Design review of a nanobody against an Actinomycetes DUF3892 domain-containing protein

The nanobody covers a surface of the Actinomycetes DUF3892 domain-containing protein formed by several strands, an adjoining loop and the C-terminal tail, where nonpolar and polar side chains lie together.

Target sequence: MAEYEIVCTVQTGCTAGGHILAVGRGGDVLRVDDVYTSMDNGDRYFTDADGRKAYVRKWACTCGVGTLKSAADATLRNNLDSLPLCG

Starting nanobody: EVQLVESGGRLVRTGGSLRLSCAASGRTSSIYATGWFRQAPGKEREVVAAIVPRYDLTWHADFVKGRFTISRDNAKNTVYLQMNSLKPEDTAVYYCAAPDRPLRTDEDYDYWGQGTQVTVSS

Structure prediction before any mutation:
Amino acid sequence: MAEYEIVCTVQTGCTAGGHILAVGRGGDVLRVDDVYTSMDNGDRYFTDADGRKAYVRKWACTCGVGTLKSAADATLRNNLDSLPLCG
Amino acid sequence: EVQLVESGGRLVRTGGSLRLSCAASGRTSSIYATGWFRQAPGKEREVVAAIVPRYDLTWHADFVKGRFTISRDNAKNTVYLQMNSLKPEDTAVYYCAAPDRPLRTDEDYDYWGQGTQVTVSS
């Protein structure tokens, strides 16, 4: 089991507005499908903004395609959605 | 500057197949993503599919999943939309579009083609 920090996102538009398709980790860009497989194998993913760590979970987007979301308190910044774009 | 030109739209029968092309010219090395959109008369334009070639990533709207496939020819500056099992509800003008920068939403597309008409008859 490993823990990985997500530092950036790759997004596109979807019928729900926006959709994370991939994330950046340790110099690599991983597709959401690969992150899902990694999570199924026991790995964990987190964001860290301002010293506050939030774990990432699978999310069923209303567009019908799976994505990722931070398990963040609604009163805190949503760290995953606040990350810079990977480019 | 980027120019986008759609082609391939035509009349097809329900259940038929059609392949649309989006040819890009100009500063094509800066294209981050290409999206296919459609707009039927009296309806809002809606995103159908998108591709981010740098990461080999695709997204398809749920209403076309399993029927439409976006793809890119690595040797050409051309993005395709393969449309199978066509329905009358797919009748629309189809547009390809590209952003000027990495994007977050479907509202961030800057360059648009003129559109190509797809008509699906009963």
């Amino acid at each position: 089991m490993a823990e990985y920090e997500i530092v950036c996102t790759v997004q596109t538009g979807c019928t729900a507005g926006g959709h994370i398709l991939a994330v950046g980790r340790g110099g690599d860009v991983l597709r959401v499908d690969d992150v899902y497989t990694s999570m199924d194998n026991g790995d964990r993913y987190f964001t860290d903004a301002d010293g506050r760590k939030a774990y990432v979970r699978k999310w069923a987007c209303t567009c019908g395609v799976g994505t990722l979301k931070s398990a963040a308190d609604a009163t805190l910044r949503n760290n995953l959605d606040s990350l810079p774009l990977c480019g | 500057e980027v120019q986008l030109v759609e082609s391939g739209g035509r009349l097809v029968r329900t259940g038929g197949s059609l392949r649309l092309s989006c040819a890009a010219s100009g500063r094509t090395s800066s294209i981050y993503a290409t999206g296919w959109f459609r707009q039927a008369p009296g309806k809002e334009r809606e995103v159908v599919a998108a591709i981010v070639p740098r990461y080999d990533l695709t997204w398809h709207a749920d209403f076309v999943k399993g029927r439409f496939t976006i793809s890119r020819d690595n040797a050409k500056n051309t993005v395709y939309l393969q449309m199978n099992s066509l329905k009358p509800e797919d009748t629309a003008v189809y547009y390809c579009a590209a952003p000027d920068r990495p994007l977050r939403t479907d509202e961030d597309y800057d360059y648009w083609g003129q559109g190509t008409q797809v008509t699906v008859s009963s």

All structures described here, and every gain, loss or lack of change, are computed rather than measured. Numbering runs sequentially along each chain and follows no antibody scheme. Swaps are always in the binder, and each trial is compared with the current lead, the best design so far.

Trial 1 pairs Y55M in CDR2 with P102I in CDR3. Should the binder carry both, its predicted affinity falls sharply. Originally Y55 rests against target V10, V29 and G87 and hydrogen bonds to the G87 backbone, while P102 meets target L85 and G87. The variant cannot be placed reliably. Losing either the aromatic ring or the rigid proline could be responsible.

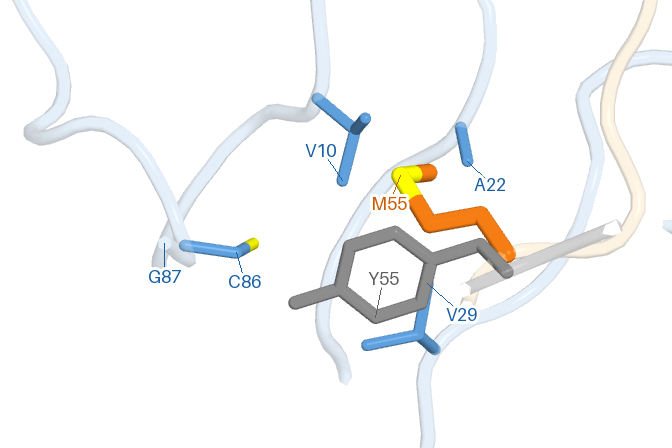
Y55M laid onto the earlier pose near target V10, V29 and G87, with the old side chain gray, the new one orange and target residues blue. These views use one predicted model apiece and draw its polar contacts as dashes; the text counts only contacts that most of the models share.

In trial 2, it seems that V52F in CDR2 is inconsequential for predicted binding. Valine only grazes target V10 and L21, whereas phenylalanine reaches target Q11, T12 and L21. However, binder A50 and L103 lose target T12, and binder W59 loses target C63, which may cancel the benefit. The starting design stays.

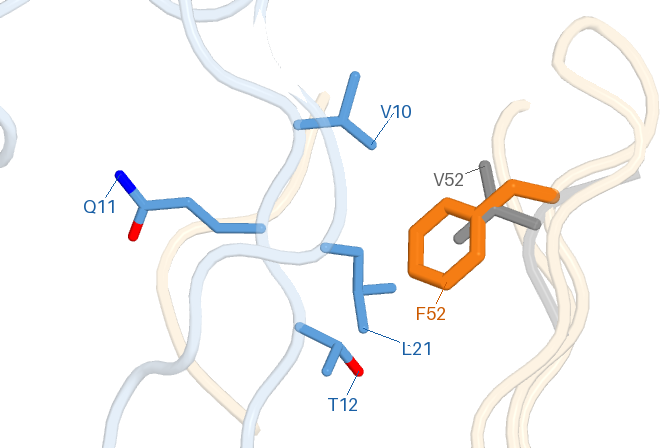
V52F beside target V10, Q11, T12 and L21.

Trial 3, V52L with L103I in CDR3, seems to enhance predicted affinity. Leucine 52 turns a glancing contact with target L21 into proper packing, and position 103 keeps its contact with target T12. Better nonpolar fit may outweigh the contacts that binder V47, A50 and L57 lose with target T15, T12 and V10, respectively. Neither swap can be credited alone, and both enter the current lead.

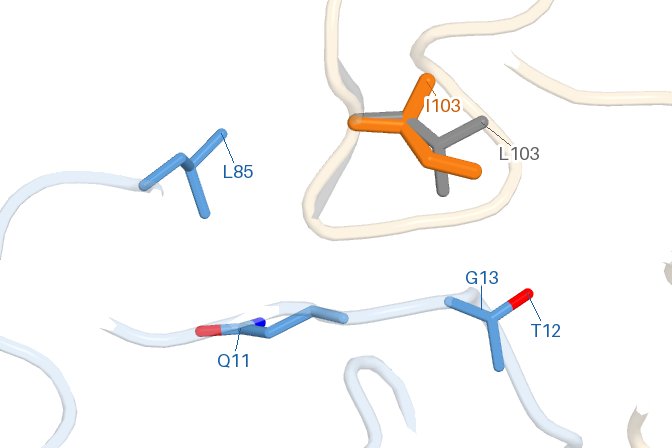
L103I beside target Q11, T12, G13 and L85.

Should the binder carry L52I and R104D, as in trial 4, its modelled affinity drops steeply. In the current lead, L52 touches target L21, while R104 in CDR3 lies against target Q11 and L85 and hydrogen bonds to Q11 and the L83 backbone. No dependable pose emerges. Aspartate is short and cannot donate those hydrogen bonds, a plausible cause, though L52I may contribute.

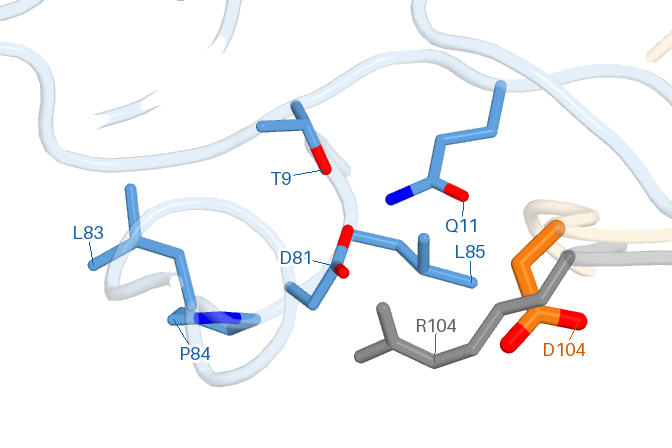
R104D near target Q11, D81, L83 and L85.

In trial 5, I103M appears to make little difference to computed binding. Methionine sits against target T12 as isoleucine does. Binder Y32 gains a hydrogen bond to the target Q11 backbone, and binder V47 and W59 pick up target T15, while W59 loses target V65. Either nonpolar side chain seems acceptable, and isoleucine stays.

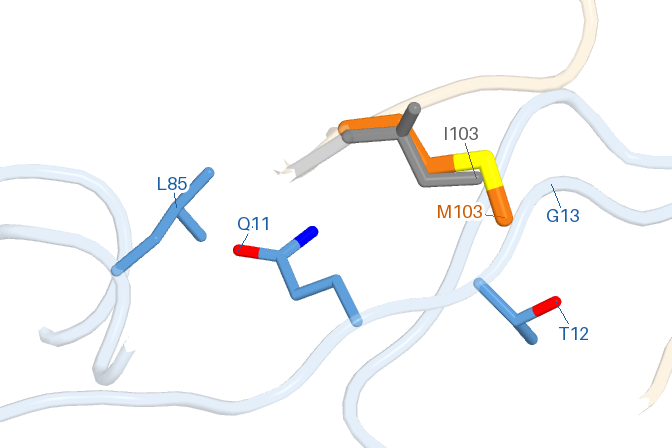
I103M beside target Q11, T12, G13 and L85.

Trial 6, L57Y in CDR2, seems to diminish predicted affinity greatly. Leucine fits against target L21 and R31, and with tyrosine the binder has no trustworthy placement. This single swap suggests that the space suits a compact aliphatic group and cannot take a long ring with a polar tip.

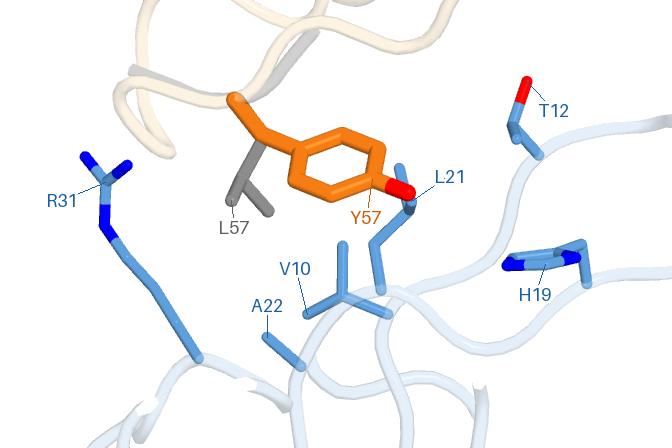
L57Y laid onto the earlier pose near target V10, L21, A22 and R31.

Should the binder carry the CDR3 swaps R104N and D106M, as in trial 7, its affinity is expected to fall a long way. Beforehand, R104 engages target Q11, L83 and L85, and D106 rests on target G13. Afterward the pose is too uncertain to read. Asparagine can donate hydrogen bonds but may lack the necessary reach, although its effect cannot be separated from that of D106M.

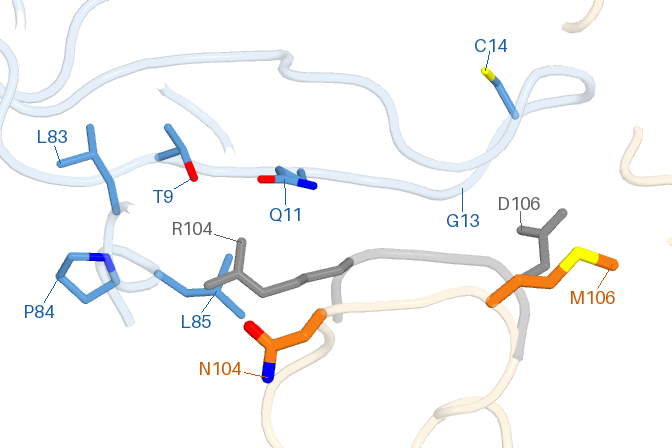
R104N and D106M laid onto the earlier pose near target Q11, G13, L83 and L85.

In trial 8, it seems that L52R with I103T is strongly unfavorable to modelled binding. L52 and I103 make nonpolar contacts with target L21 and T12, respectively, and the variant yields no convincing complex. Burying a charge beside the target leucine is probably costly, and the smaller, more polar threonine may add to the loss.

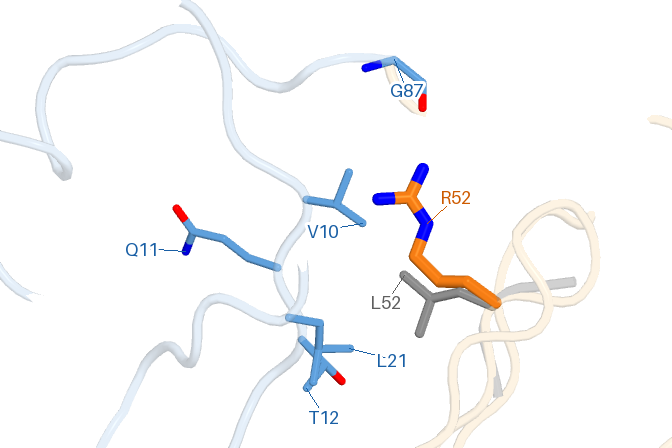
L52R laid onto the earlier pose near target V10, T12 and L21.

Trial 9, L52F with P99A in CDR3, seems to raise predicted affinity. Phenylalanine spans target V10, T12 and L21, where leucine covers only L21. Position 99 has no lasting target contact either way. Binder Y32 gains a hydrogen bond to the target C86 backbone, and binder R54 and L57 gain target G87 and V10, respectively. Meanwhile binder D56 loses its backbone hydrogen bond to target R31, and binder P102 and T105 leave target G87 and G17. Since phenylalanine is neutral in trial 2, any benefit may depend on I103 or on a loop loosened by alanine. Both swaps are carried forward.

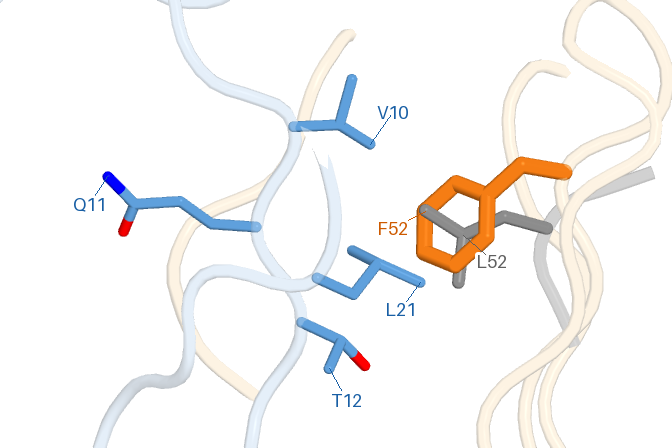
L52F beside target V10, Q11, T12 and L21.

Should the binder carry A50L and W59V in CDR2, as in trial 10, its computed affinity falls heavily. Tryptophan spreads across target T12, C14, H19, L21 and V65, and valine keeps only L21. Leucine 50 packs against target T12, which alanine just brushes, but binder F52 loses T12 and binder L57 loses target V10 and A22. Removing the broad indole is the likelier cause, though crowding by leucine is possible.

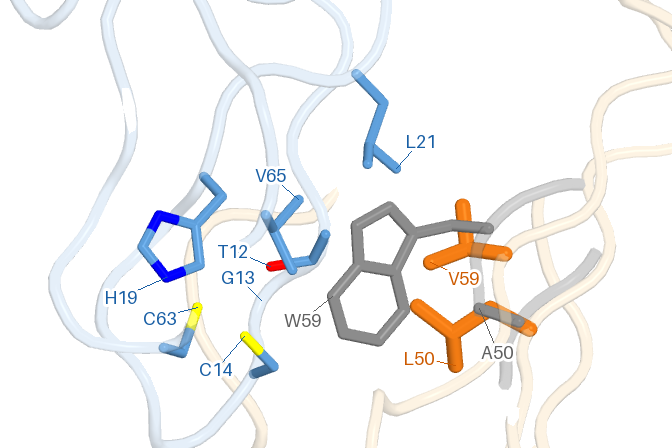
W59V and A50L near target T12, C14, H19, L21 and V65.

In trial 11, D106K with Y109R in CDR3 appears unfavorable to predicted binding. Lysine settles against target G13, which aspartate only skims, and arginine gives up the tyrosine's faint contact with target T12. Binder W59 and D62 also lose target V65 and G64, respectively. The local contacts do not clearly explain the decline, so it may be indirect.

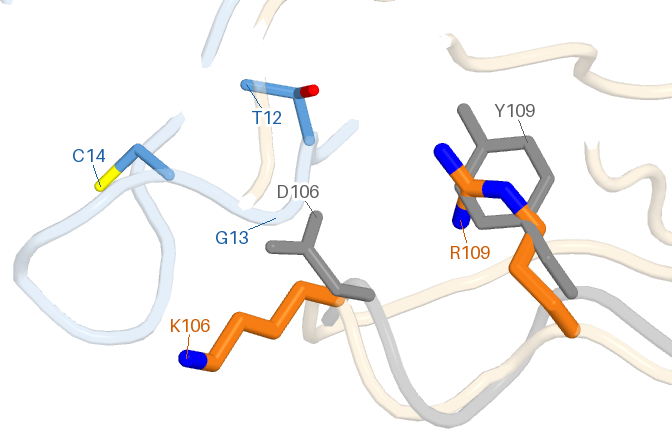
D106K and Y109R near target T12, G13 and C14.

Trial 12, Y55W, seems to enhance modelled affinity. Tryptophan keeps the contacts with target V10 and V29 and trades the hydrogen bond to the target G87 backbone for packing against C86 and G87. Although binder I103 eases away from target T12, the larger ring apparently pays by bridging the target's strands and tail. W55 joins the current lead.

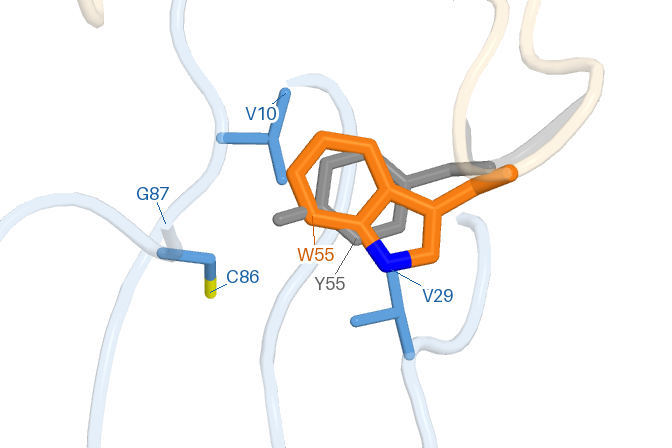
Y55W beside target V10, V29, C86 and G87.

Should the binder carry R104E, as in trial 13, its predicted affinity drops sharply. Glutamate still lies against target L85, but the hydrogen bond to the target L83 backbone disappears. Position 104 is tested alone here, and packing appears insufficient. A backbone carbonyl needs a donor, and nearby target D81 may also repel the new negative charge.

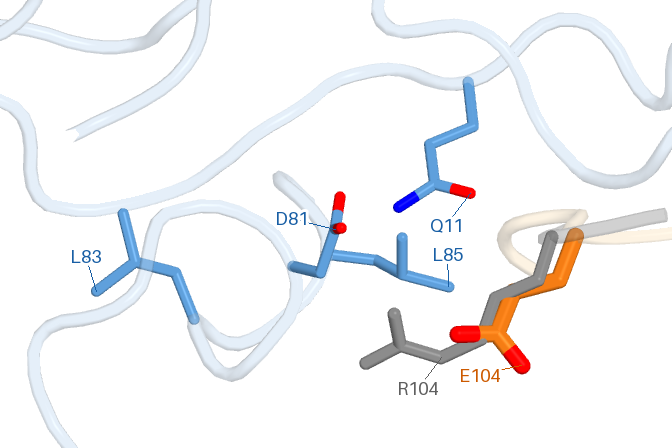
R104E near target Q11, D81, L83 and L85.

In trial 14, it seems that W55S with Y109W is highly unfavorable to computed binding. The binder adopts a different pose. Position 55 leaves target V10, V29, C86 and G87 and hydrogen bonds to target K69 and D81, while position 109 moves from grazing target T12 to grazing target L76. This suggests that the ring at 55 helps fix the orientation, though Y109W may share in the shift.

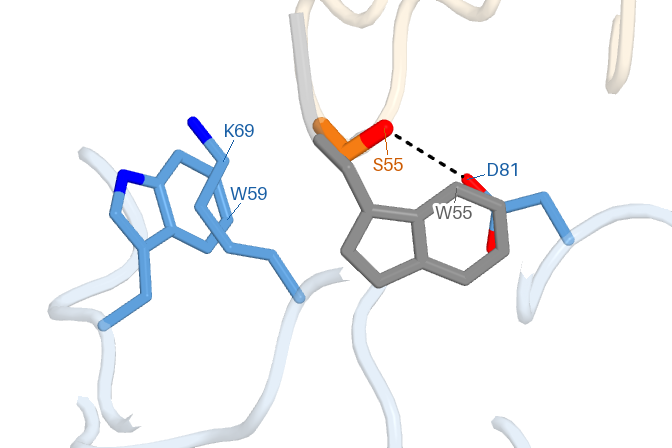
W55S with the old binder laid onto the new pose, near the target's W59, K69 and D81.

Trial 15, F52E with I103V, seems to weaken predicted affinity severely. F52 covers target V10, T12 and L21, whereas I103 now only brushes target Q11, T12 and L85. The variant has no reliable placement. A carboxylate on that largely nonpolar patch is a likelier cause than the modest trim to valine.

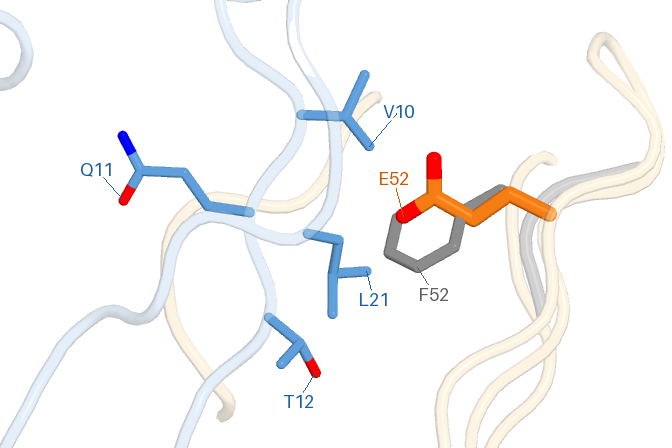
F52E near target V10, Q11, T12 and L21.

Should the binder carry R54K in CDR2 and I103T, as in trial 16, its modelled affinity falls steeply. Lysine preserves the arginine's packing and hydrogen bond at target G87. Threonine adds a hydrogen bond to the target Q11 backbone, and binder W59 gains one to target H19 while losing target C14. These contacts do not account for so large a loss, and they show that extra hydrogen bonds need not improve a design.

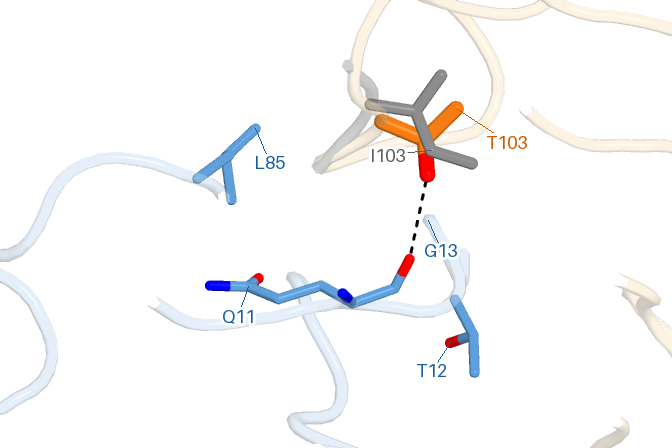
I103T beside target Q11, T12, G13 and L85.

In trial 17, F52R with the reversion A99P looks very unfavorable to predicted binding. The ring covering target V10, T12 and L21 is removed, and no credible pose remains. A99 has no steady target contact to lose, although proline could reshape the loop. With trials 8 and 15, this points to poor tolerance of charge at 52, though each includes a second swap.

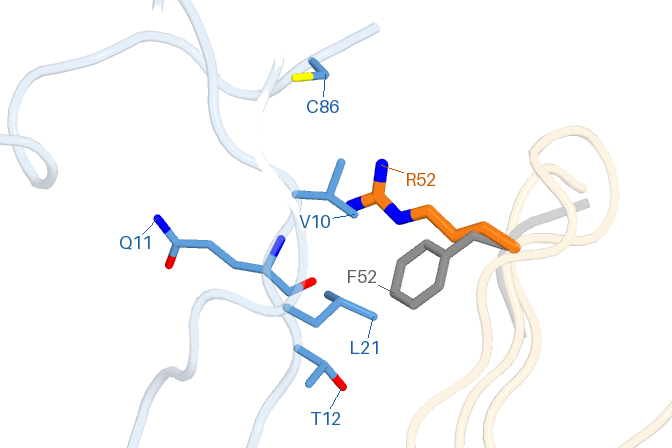
F52R laid onto the earlier pose near target V10, T12 and L21.

Trial 18, W55Y with I103T, seems to diminish computed affinity greatly. Tyrosine keeps target V10 and V29 and recovers its hydrogen bond to the G87 backbone, but loses the packing on the target's tail. Threonine again bonds to the target Q11 backbone. The loss is larger than the gain in trial 12, which suggests that threonine carries its own cost, perhaps from shedding water around its hydroxyl.

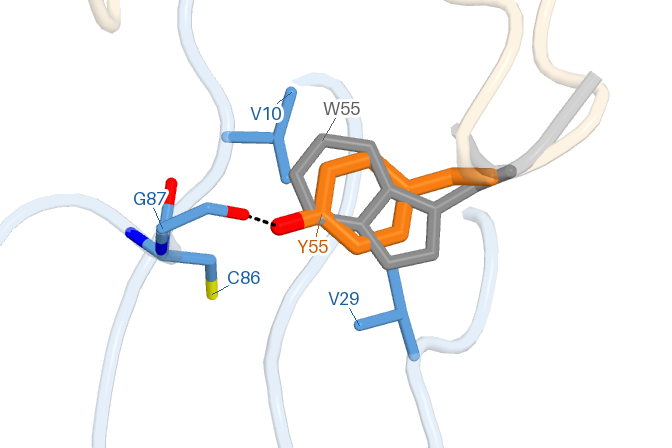
W55Y beside target V10, V29, C86 and G87.

The best design overall comes from trial 12 and differs from the start by V52F, Y55W, P99A and L103I. It is predicted to bind far better than the starting nanobody, with a confidently modelled interface.

Final sequence: EVQLVESGGRLVRTGGSLRLSCAASGRTSSIYATGWFRQAPGKEREVVAAIFPRWDLTWHADFVKGRFTISRDNAKNTVYLQMNSLKPEDTAVYYCAAADRPIRTDEDYDYWGQGTQVTVSS

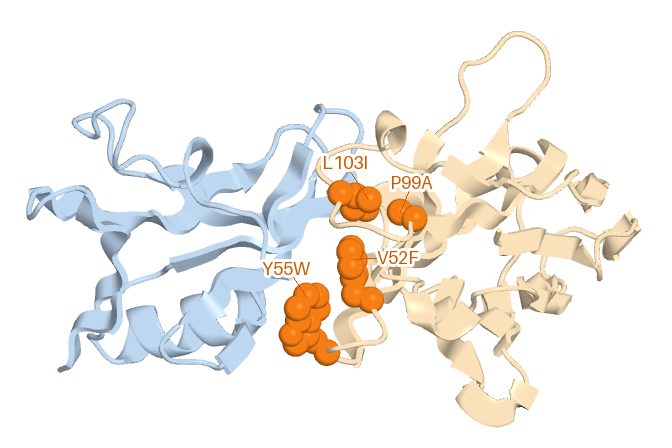
The whole final complex, with the target pale blue, the binder pale orange and side chains that differ from the start as orange spheres.

The predictions favor a binder whose CDR2 lays nonpolar side chains across the target's strands. Tryptophan does best at binder position 55, linking target V10 and V29 to C86 and G87. Position 52 suits leucine or phenylalanine against target L21, with gains seen only alongside other swaps. Position 57 prefers leucine to tyrosine, and binder W59 appears worth keeping for its coverage of target T12, C14, H19 and L21.

Along the target's tail, the predictions favor hydrogen bond donors that reach the backbone. The clearest case is binder R104, which bonds to target L83 and lies against L85, while binder Y32 and R54 bond to target C86 and G87. Binder position 103 does best when nonpolar, with isoleucine and methionine about equal. The models argue against an acidic residue at 104 and, on the less certain evidence of paired swaps, against charge at 52, small or nonaromatic residues at 55 and 59, threonine at 103, a short donor at 104, and positive charges at 106 and 109 together.